# Nanobody design against an Azospirillum Ner protein

The target is the Ner winged helix-turn-helix DNA-binding domain-containing protein from Azospirillum.

Target sequence: MAKPVVPLDPADRRDWVISALRRKGSSMRQIAFQIGVCPQAVAQALHLPSARIEAALAEKLELAVQDLFPERYRADGTRLCRTRLPDRKAA

Starting nanobody, numbered sequentially: EVKLVESGGGLVQPGGSLRLSCAASGSIFSLDEMGWYRQTPGKQRDLVADITIRGYIYYGDSVKGRFTISRDNTKNTVYLQMNSLKPEDTAVYYCYGEDDDLQEYWGQGTQVTVSS

Computed backbone of the complex, before any changes:
Amino acid sequence: MAKPVVPLDPADRRDWVISALRRKGSSMRQIAFQIGVCPQAVAQALHLPSARIEAALAEKLELAVQDLFPERYRADGTRLCRTRLPDRKAA
Amino acid sequence: EVKLVESGGGLVQPGGSLRLSCAASGSIFSLDEMGWYRQTPGKQRDLVADITIRGYIYYGDSVKGRFTISRDNTKNTVYLQMNSLKPEDTAVYYCYGEDDDLQEYWGQGTQVTVSS
């Protein structure tokens, strides 16, 4: 397989990431240890944006971060600015 | 809380088959990841196979094509069908599980011995 297809659905993506990390000899717990955060923070990054954890996951998986989280990054890798969730929606 | 109970180990001749089972009890929610590690004396545990709750599967290179992992989410049970067994598959096999907070759960292990 030349390129993996990362699921867009958050629950499927979580499971995909779990399995993909195992193929790289790692795990979400190992990522947490390596970057100095608690395991729950890594699990949460699959639901709530965290640039640091996203980068660590992408690096281990040998993916561009925009390929792992396409809804959080532009195609050129520029992070979309999302500091707050929905309270900025037009009524 | 969550307790993992393995079964199905034993002694088998080279080329034979065994089926391991591991049931999670003491919890009503499913484990996001379940799988099997194996360990020989003096070595670290090696990941044999792993399956997520949505069915994503990993196999270690030494068992790919010979072993099949599956799970029954309604029973919180993971299975490992081991075919074409070789002497180098001899190890203690540990059931492994991980919940959605990444808490680890381990079984006590079951011995698999492949010998003539």
């Amino acid at each position: 397989m030349a390129k993996p297809v990362v699921p867009l659905d958050p629950a499927d993506r979580r499971d995909w990431v779990i399995s993909a990390l195992r193929r790289k000899g790692s795990s979400m717990r190992q990522i947490a240890f390596q970057i100095g955060v608690c395991p729950q923070a890594v699990a949460q990054a699959l639901h709530l944006p965290s640039a640091r954890i996203e980068a660590a996951l992408a690096e281990k998986l040998e993916l561009a971060v925009q390929d792992l989280f396409p809804e959080r990054y532009r195609a050129d890798g520029t992070r979309l600015c999302r500091t707050r969730l929905p309270d900025r929606k037009a009524a | 809380e969550v307790k993992l109970v393995e079964s199905g180990g034993g002694l088998v001749q080279p080329g034979g088959s065994l089926r391991l089972s591991c049931a999670a009890s003491g919890s009503i929610f499913s484990l996001d990841e379940m799988g099997w590690y194996r360990q020989t004396p003096g070595k670290q545990r090696d990941l044999v196979a792993d399956i997520t709750i949505r069915g994503y599967i990993y196999y270690g290179d030494s068992v790919k094509g010979r072993f099949t992992i599956s799970r029954d989410n309604t029973k919180n049970t993971v299975y490992l069908q081991m075919n074409s067994l070789k002497p180098e598959d001899t190890a203690v096999y540990y059931c492994y599980g991980e919940d959605d907070d990444l808490q680890e759960y381990w079984g006590q292990g079951t011995q698999v011995t492949v010998s003539s």

All structures here are computed, and so is every verdict on whether a mutation strengthens, weakens or preserves binding; nothing is measured.

## CDR2 near target residues 15 to 19

With Y56F, the binder is predicted to bind less avidly than the starting design, the initial reference. Y56 lies against target D15 and W16, and the variant cannot be placed reliably on the target. Only the hydroxyl is removed, which suggests that it matters, although no hydrogen bond is modelled for it.

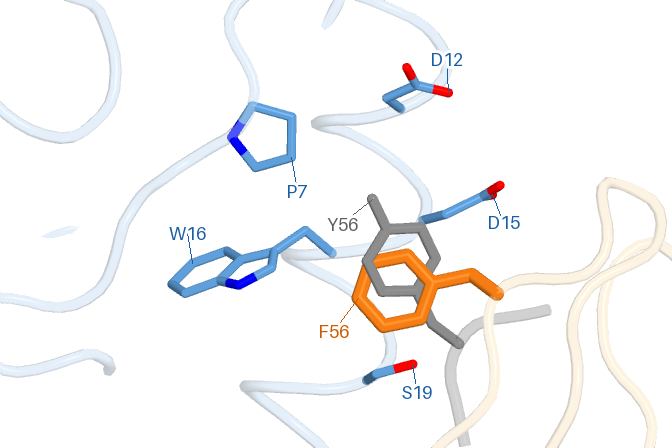
Y56F near target D15 and W16, with the old side chain in gray, the new one in orange and target residues in blue. The close-ups each come from a single predicted structure, whose polar contacts are dashed; the text goes by what most predictions agree on, which may be fewer bonds.

In this binder, I57H reduces predicted binding. I57 hydrogen-bonds to target S19 through its backbone, and the variant has no dependable binding mode. Histidine offers the same backbone groups, so this contact does not explain the loss.

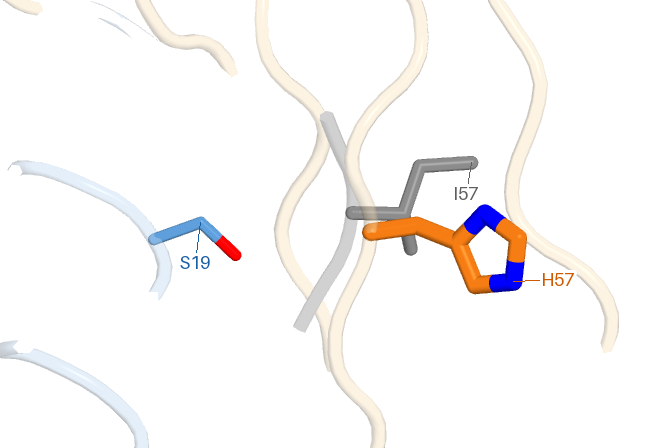
I57H beside target S19.

## CDR3 around target Q40

With D101W, predicted affinity increases, and this variant becomes the reference. D101 rests against target Q40 and makes a backbone hydrogen bond to it; tryptophan keeps the packing without the bond. Its broad ring probably covers this uncharged stretch of helix better than a small carboxylate that prefers water.

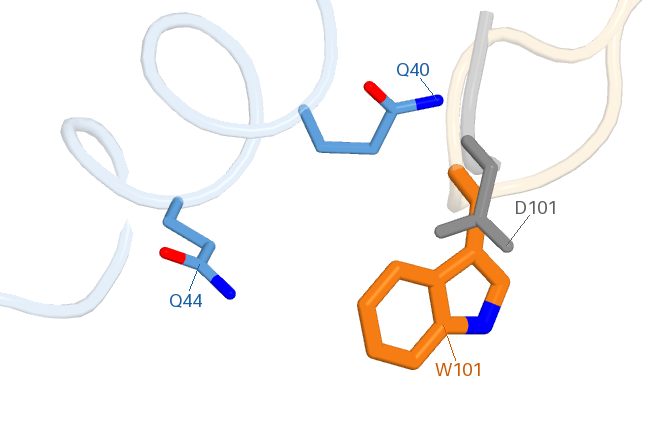
D101W beside target Q40 and Q44.

With D99G added, the binder is expected to bind more avidly, and the reference now carries both mutations. Either residue only grazes target R14, so the contacts do not account for the gain. Glycine may let the loop settle more easily.

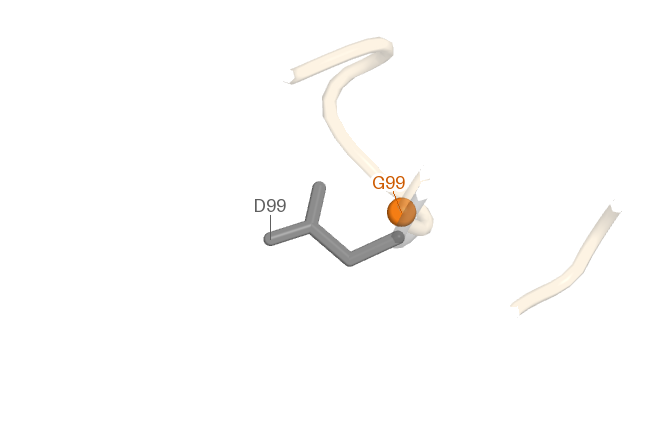
D99G, with no target residue close enough to be drawn.

## CDR2 along target D15, and CDR3 positions 101 to 104

In this binder, I53Y leaves predicted binding about the same and is not kept. A marginal contact with target D15 becomes a backbone hydrogen bond. The ring itself finds no partner, which may be why little changes.

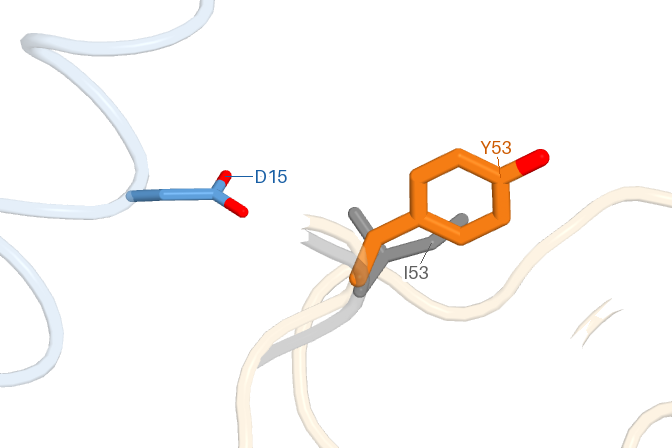
I53Y beside target D15.

With R54T/G55A, affinity is expected to fall sharply. R54 lies against target A11, D12 and D15, forming a salt bridge with D12 and a backbone hydrogen bond to D15, while G55 hardly reaches D15. No reliable complex emerges. Losing a positive charge at this acidic patch is a plausible cause, but neither mutation is tested alone.

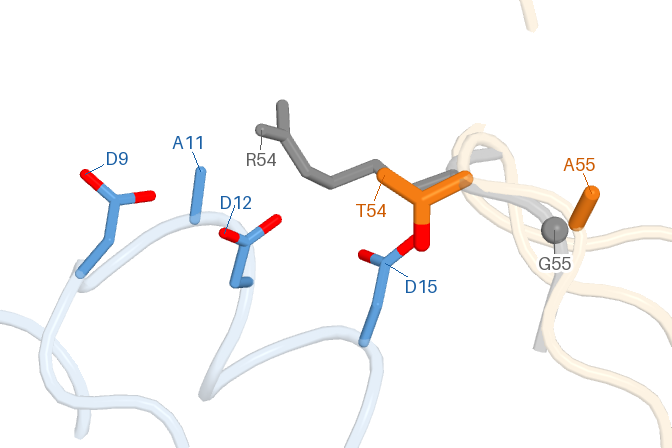
R54T/G55A laid onto the reference pose, near target D9, A11, D12 and D15.

With Y56T/L102M, the binder is predicted to bind far less avidly. Threonine removes the ring that meets target D15 and W16. Methionine replaces a leucine that nestles among target M28, R29, P39 and A43 and hydrogen-bonds to R29 through its backbone. The variant's placement is uncertain, and either change could be responsible.

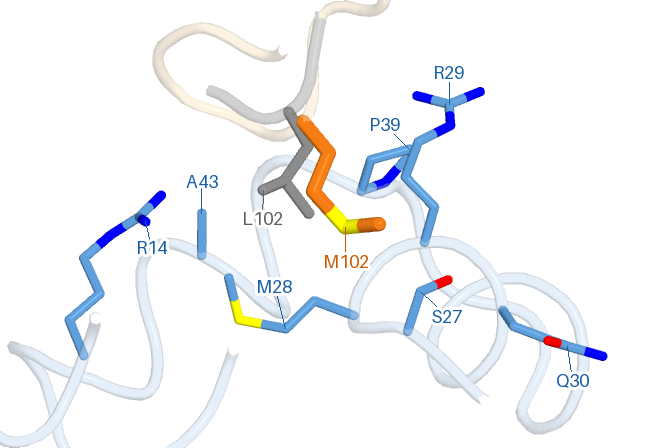
L102M laid onto the reference pose, among target M28, R29, P39 and A43.

In this binder, Y56H greatly reduces predicted binding. The packing against target D15 and W16 gives way to an unresolved interface. Histidine is aromatic and polar, but probably lacks the reach of tyrosine.

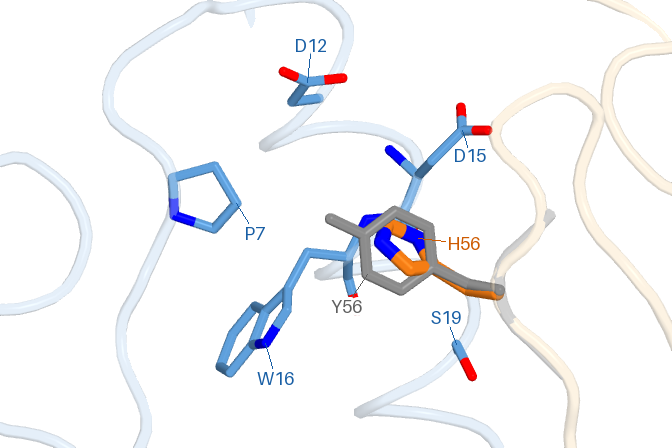
Y56H laid onto the reference pose, near target D15 and W16.

In the case of Y58D/L102I, computed affinity drops steeply. Aspartate takes away the ring lying against target R22 and R23, while isoleucine shifts a branch point beside target M28, P39 and A43. No trustworthy pose remains, even though an acid might seem suited to two arginines. The two effects cannot be separated.

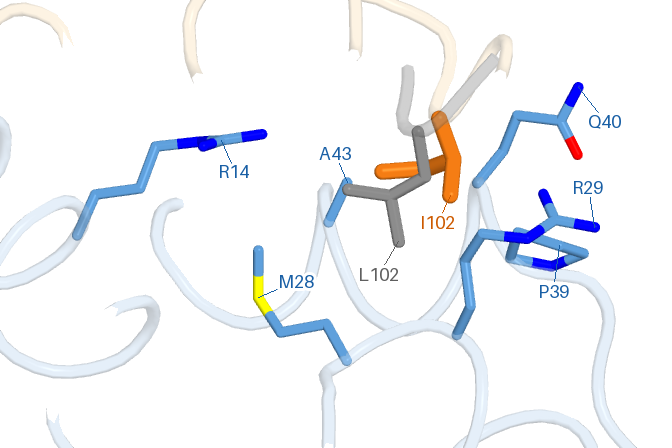
L102I laid onto the reference pose, among target M28, R29, P39 and A43.

With the reversion W101D, the binder is expected to bind much less avidly. In the reference, W101 covers target Q40 and Q44; with aspartate restored, the complex is poorly defined. This supports the value of the large ring and indicates that G99 cannot compensate for its absence.

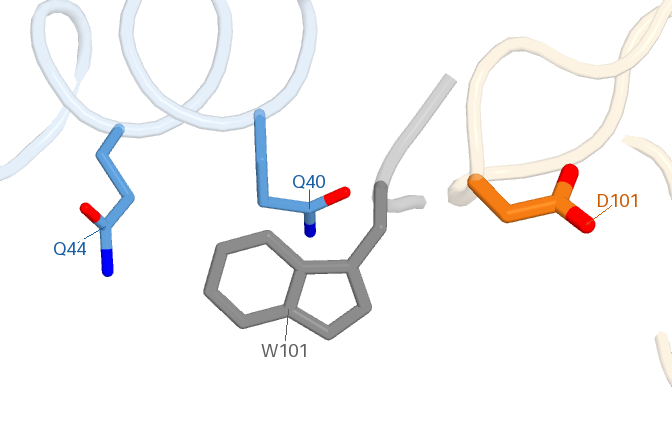
W101D beside target Q40 and Q44.

In this binder, Y56G severely weakens predicted binding. Glycine leaves no side chain to meet target D15 and W16, and the variant finds no settled position. Extra flexibility in CDR2 may add to the cost.

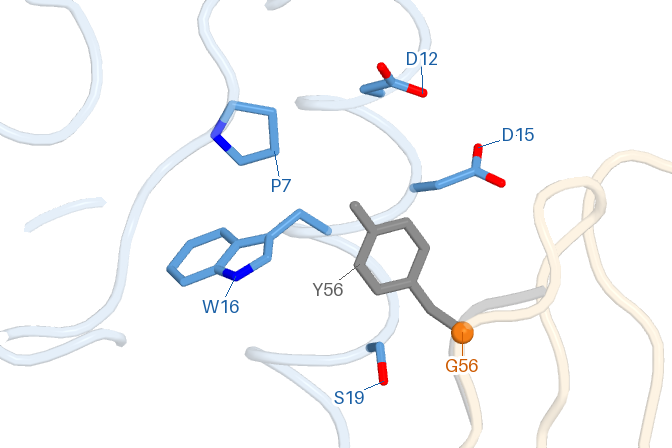
Y56G laid onto the reference pose, near target D15 and W16.

With R54Y/E104W, affinity is predicted to decrease greatly. Aromatic residues replace two salt-bridge partners, R54 for target D12 and E104 for target R29, and no convincing complex results. Added bulk apparently cannot replace paired charges, though each mutation's share is unknown.

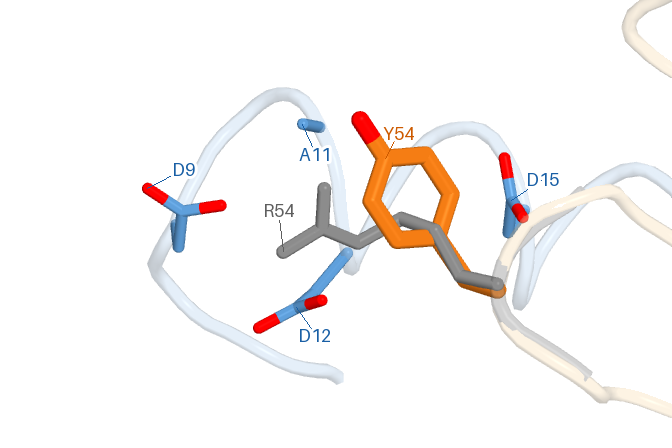
R54Y laid onto the reference pose, near target D9, A11, D12 and D15.

With Y56K, the binder is expected to bind far less avidly. Lysine could in principle pair with target D15, yet the variant cannot be docked with confidence. A flexible, charged chain seems a poor substitute for tyrosine against target D15 and W16.

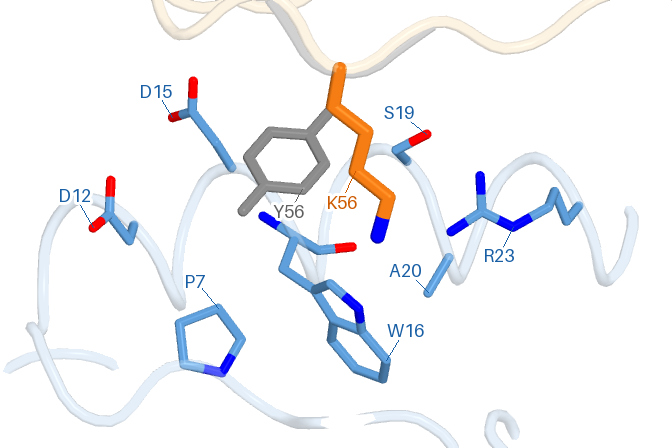
Y56K laid onto the reference pose, near target D15, W16, S19 and R23.

In this binder, L102Y sharply reduces predicted binding. Leucine fits among target M28, R29, P39 and A43, whereas tyrosine yields no reliable arrangement. This largely nonpolar site probably has too little room for a rigid ring with a polar tip.

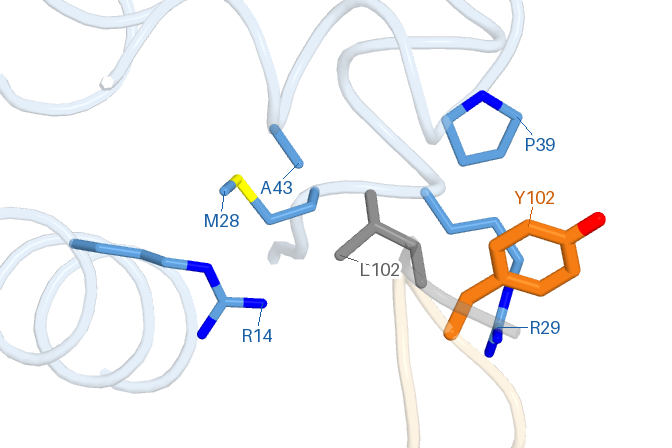
L102Y among target R14, M28, R29, P39 and A43.

In the case of R54N/E104V, predicted affinity falls a long way. The charges that pair with target D12 and R29 are again removed together, and the pose is again uncertain. Small and large neutral replacements fare alike, suggesting that at least one of the original charged residues is important.

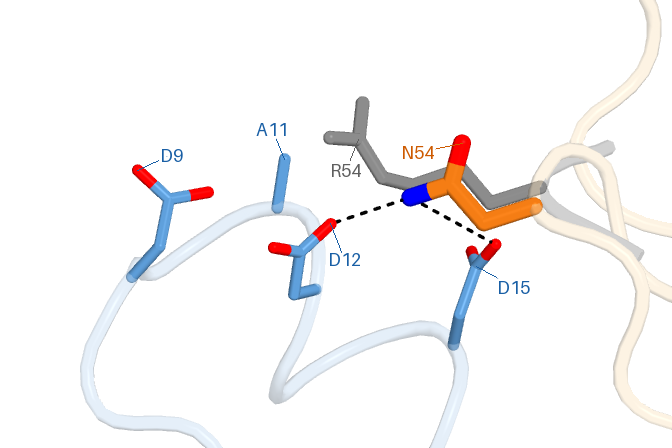
R54N near target D9, A11, D12 and D15.

## Around target R22

With Y58W, the binder is predicted to bind less avidly. Y58 in CDR2 lies against both target R22 and R23, but tryptophan retains only R23. Either ring can stack with arginine, so the loss probably reflects a poorer fit of the larger one.

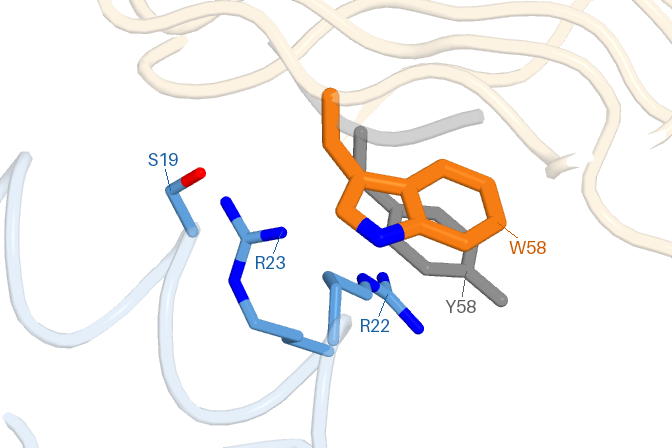
Y58W near target S19, R22 and R23.

In this binder, E33R/Y96P greatly lowers computed binding. E33 in CDR1 touches target I18 and forms a salt bridge with target R22, which Y96 only brushes in the reference. The variant has no well-defined pose. Arginine may repel R22, and proline may distort the base of CDR3; neither effect is isolated.

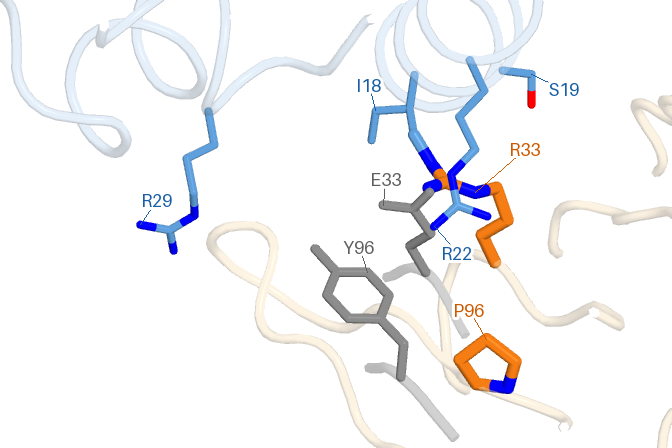
E33R/Y96P near target I18, S19, R22 and R29.

## The loops flanking target residues 14 to 16

With Y56W, affinity is expected to drop steeply. Tyrosine's packing against target D15 and W16 has no reliable counterpart in the variant. Since phenylalanine and histidine also lose ground, the site appears to need tyrosine's particular shape and hydroxyl.

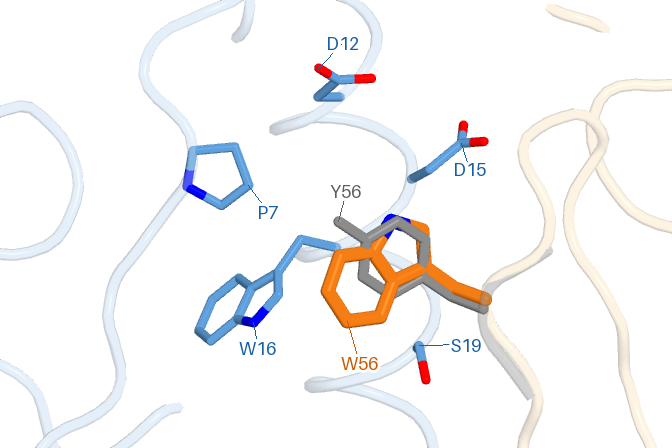
Y56W near target P7, D12, D15, W16 and S19.

With G55L/D100Y, the binder is predicted to bind more avidly, and this variant becomes the reference. L55, like glycine, scarcely contacts target D15. Y100 keeps the backbone hydrogen bond to target R14, now also lies against that residue, and adds a hydrogen bond to target H47. Binder I57 also recovers the backbone bond to target S19 seen in the starting design. The new contacts point to Y100, but no variant separates it from L55.

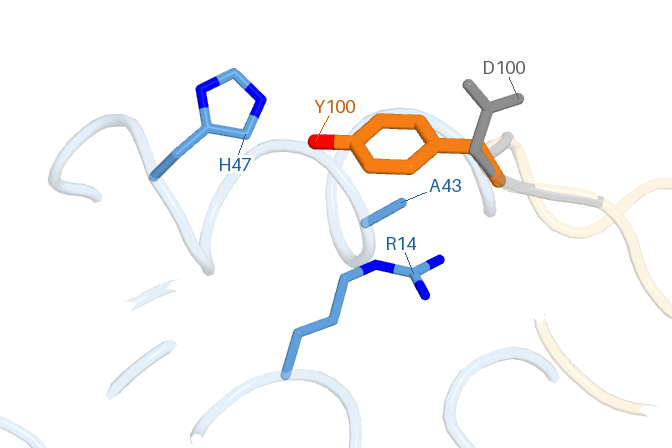
D100Y near target R14, A43 and H47.

## The whole interface

The best design carries G55L/D99G/D100Y/W101 in place of the starting residues, the last arising from D101W. It is predicted to bind far better than the starting nanobody, and its interface is modelled with confidence.

Final sequence: EVKLVESGGGLVQPGGSLRLSCAASGSIFSLDEMGWYRQTPGKQRDLVADITIRLYIYYGDSVKGRFTISRDNTKNTVYLQMNSLKPEDTAVYYCYGEGYWLQEYWGQGTQVTVSS

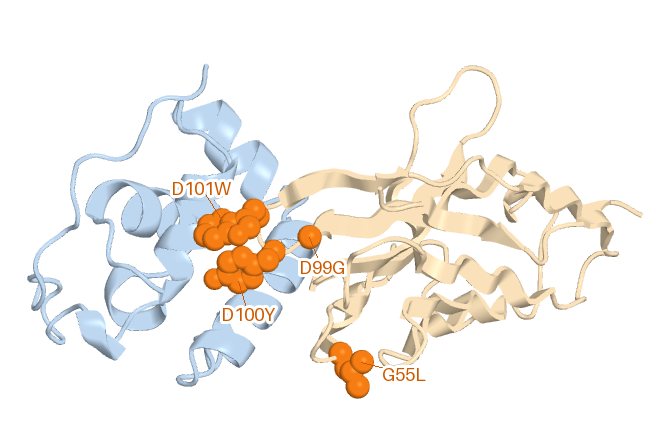
The final complex, with the target in pale blue, the binder in pale orange and side chains that differ from the start as orange spheres.

The predictions favor a binder that matches the target's charges: R54 against target D9 and D12, and acidic D32, E33 and E104 against target R14, R22 and R29, respectively. Support for these pairs comes from modelled contacts and double mutations, with D32 untested. In CDR2, the predictions favor tyrosine at 56 against target D15 and W16, isoleucine over histidine at 57, and tyrosine at 58 across target R22 and R23.

In CDR3, they favor leucine at 102 among target M28, P39 and A43, tryptophan at 101 over target Q40, A43 and Q44, and glycine at 99. Tyrosine at 100, reaching target R14 and H47, is favored in combination with L55. The changes they disfavor are replacing Y56, enlarging Y58 or L102, and stripping the binder of its salt-bridging charges.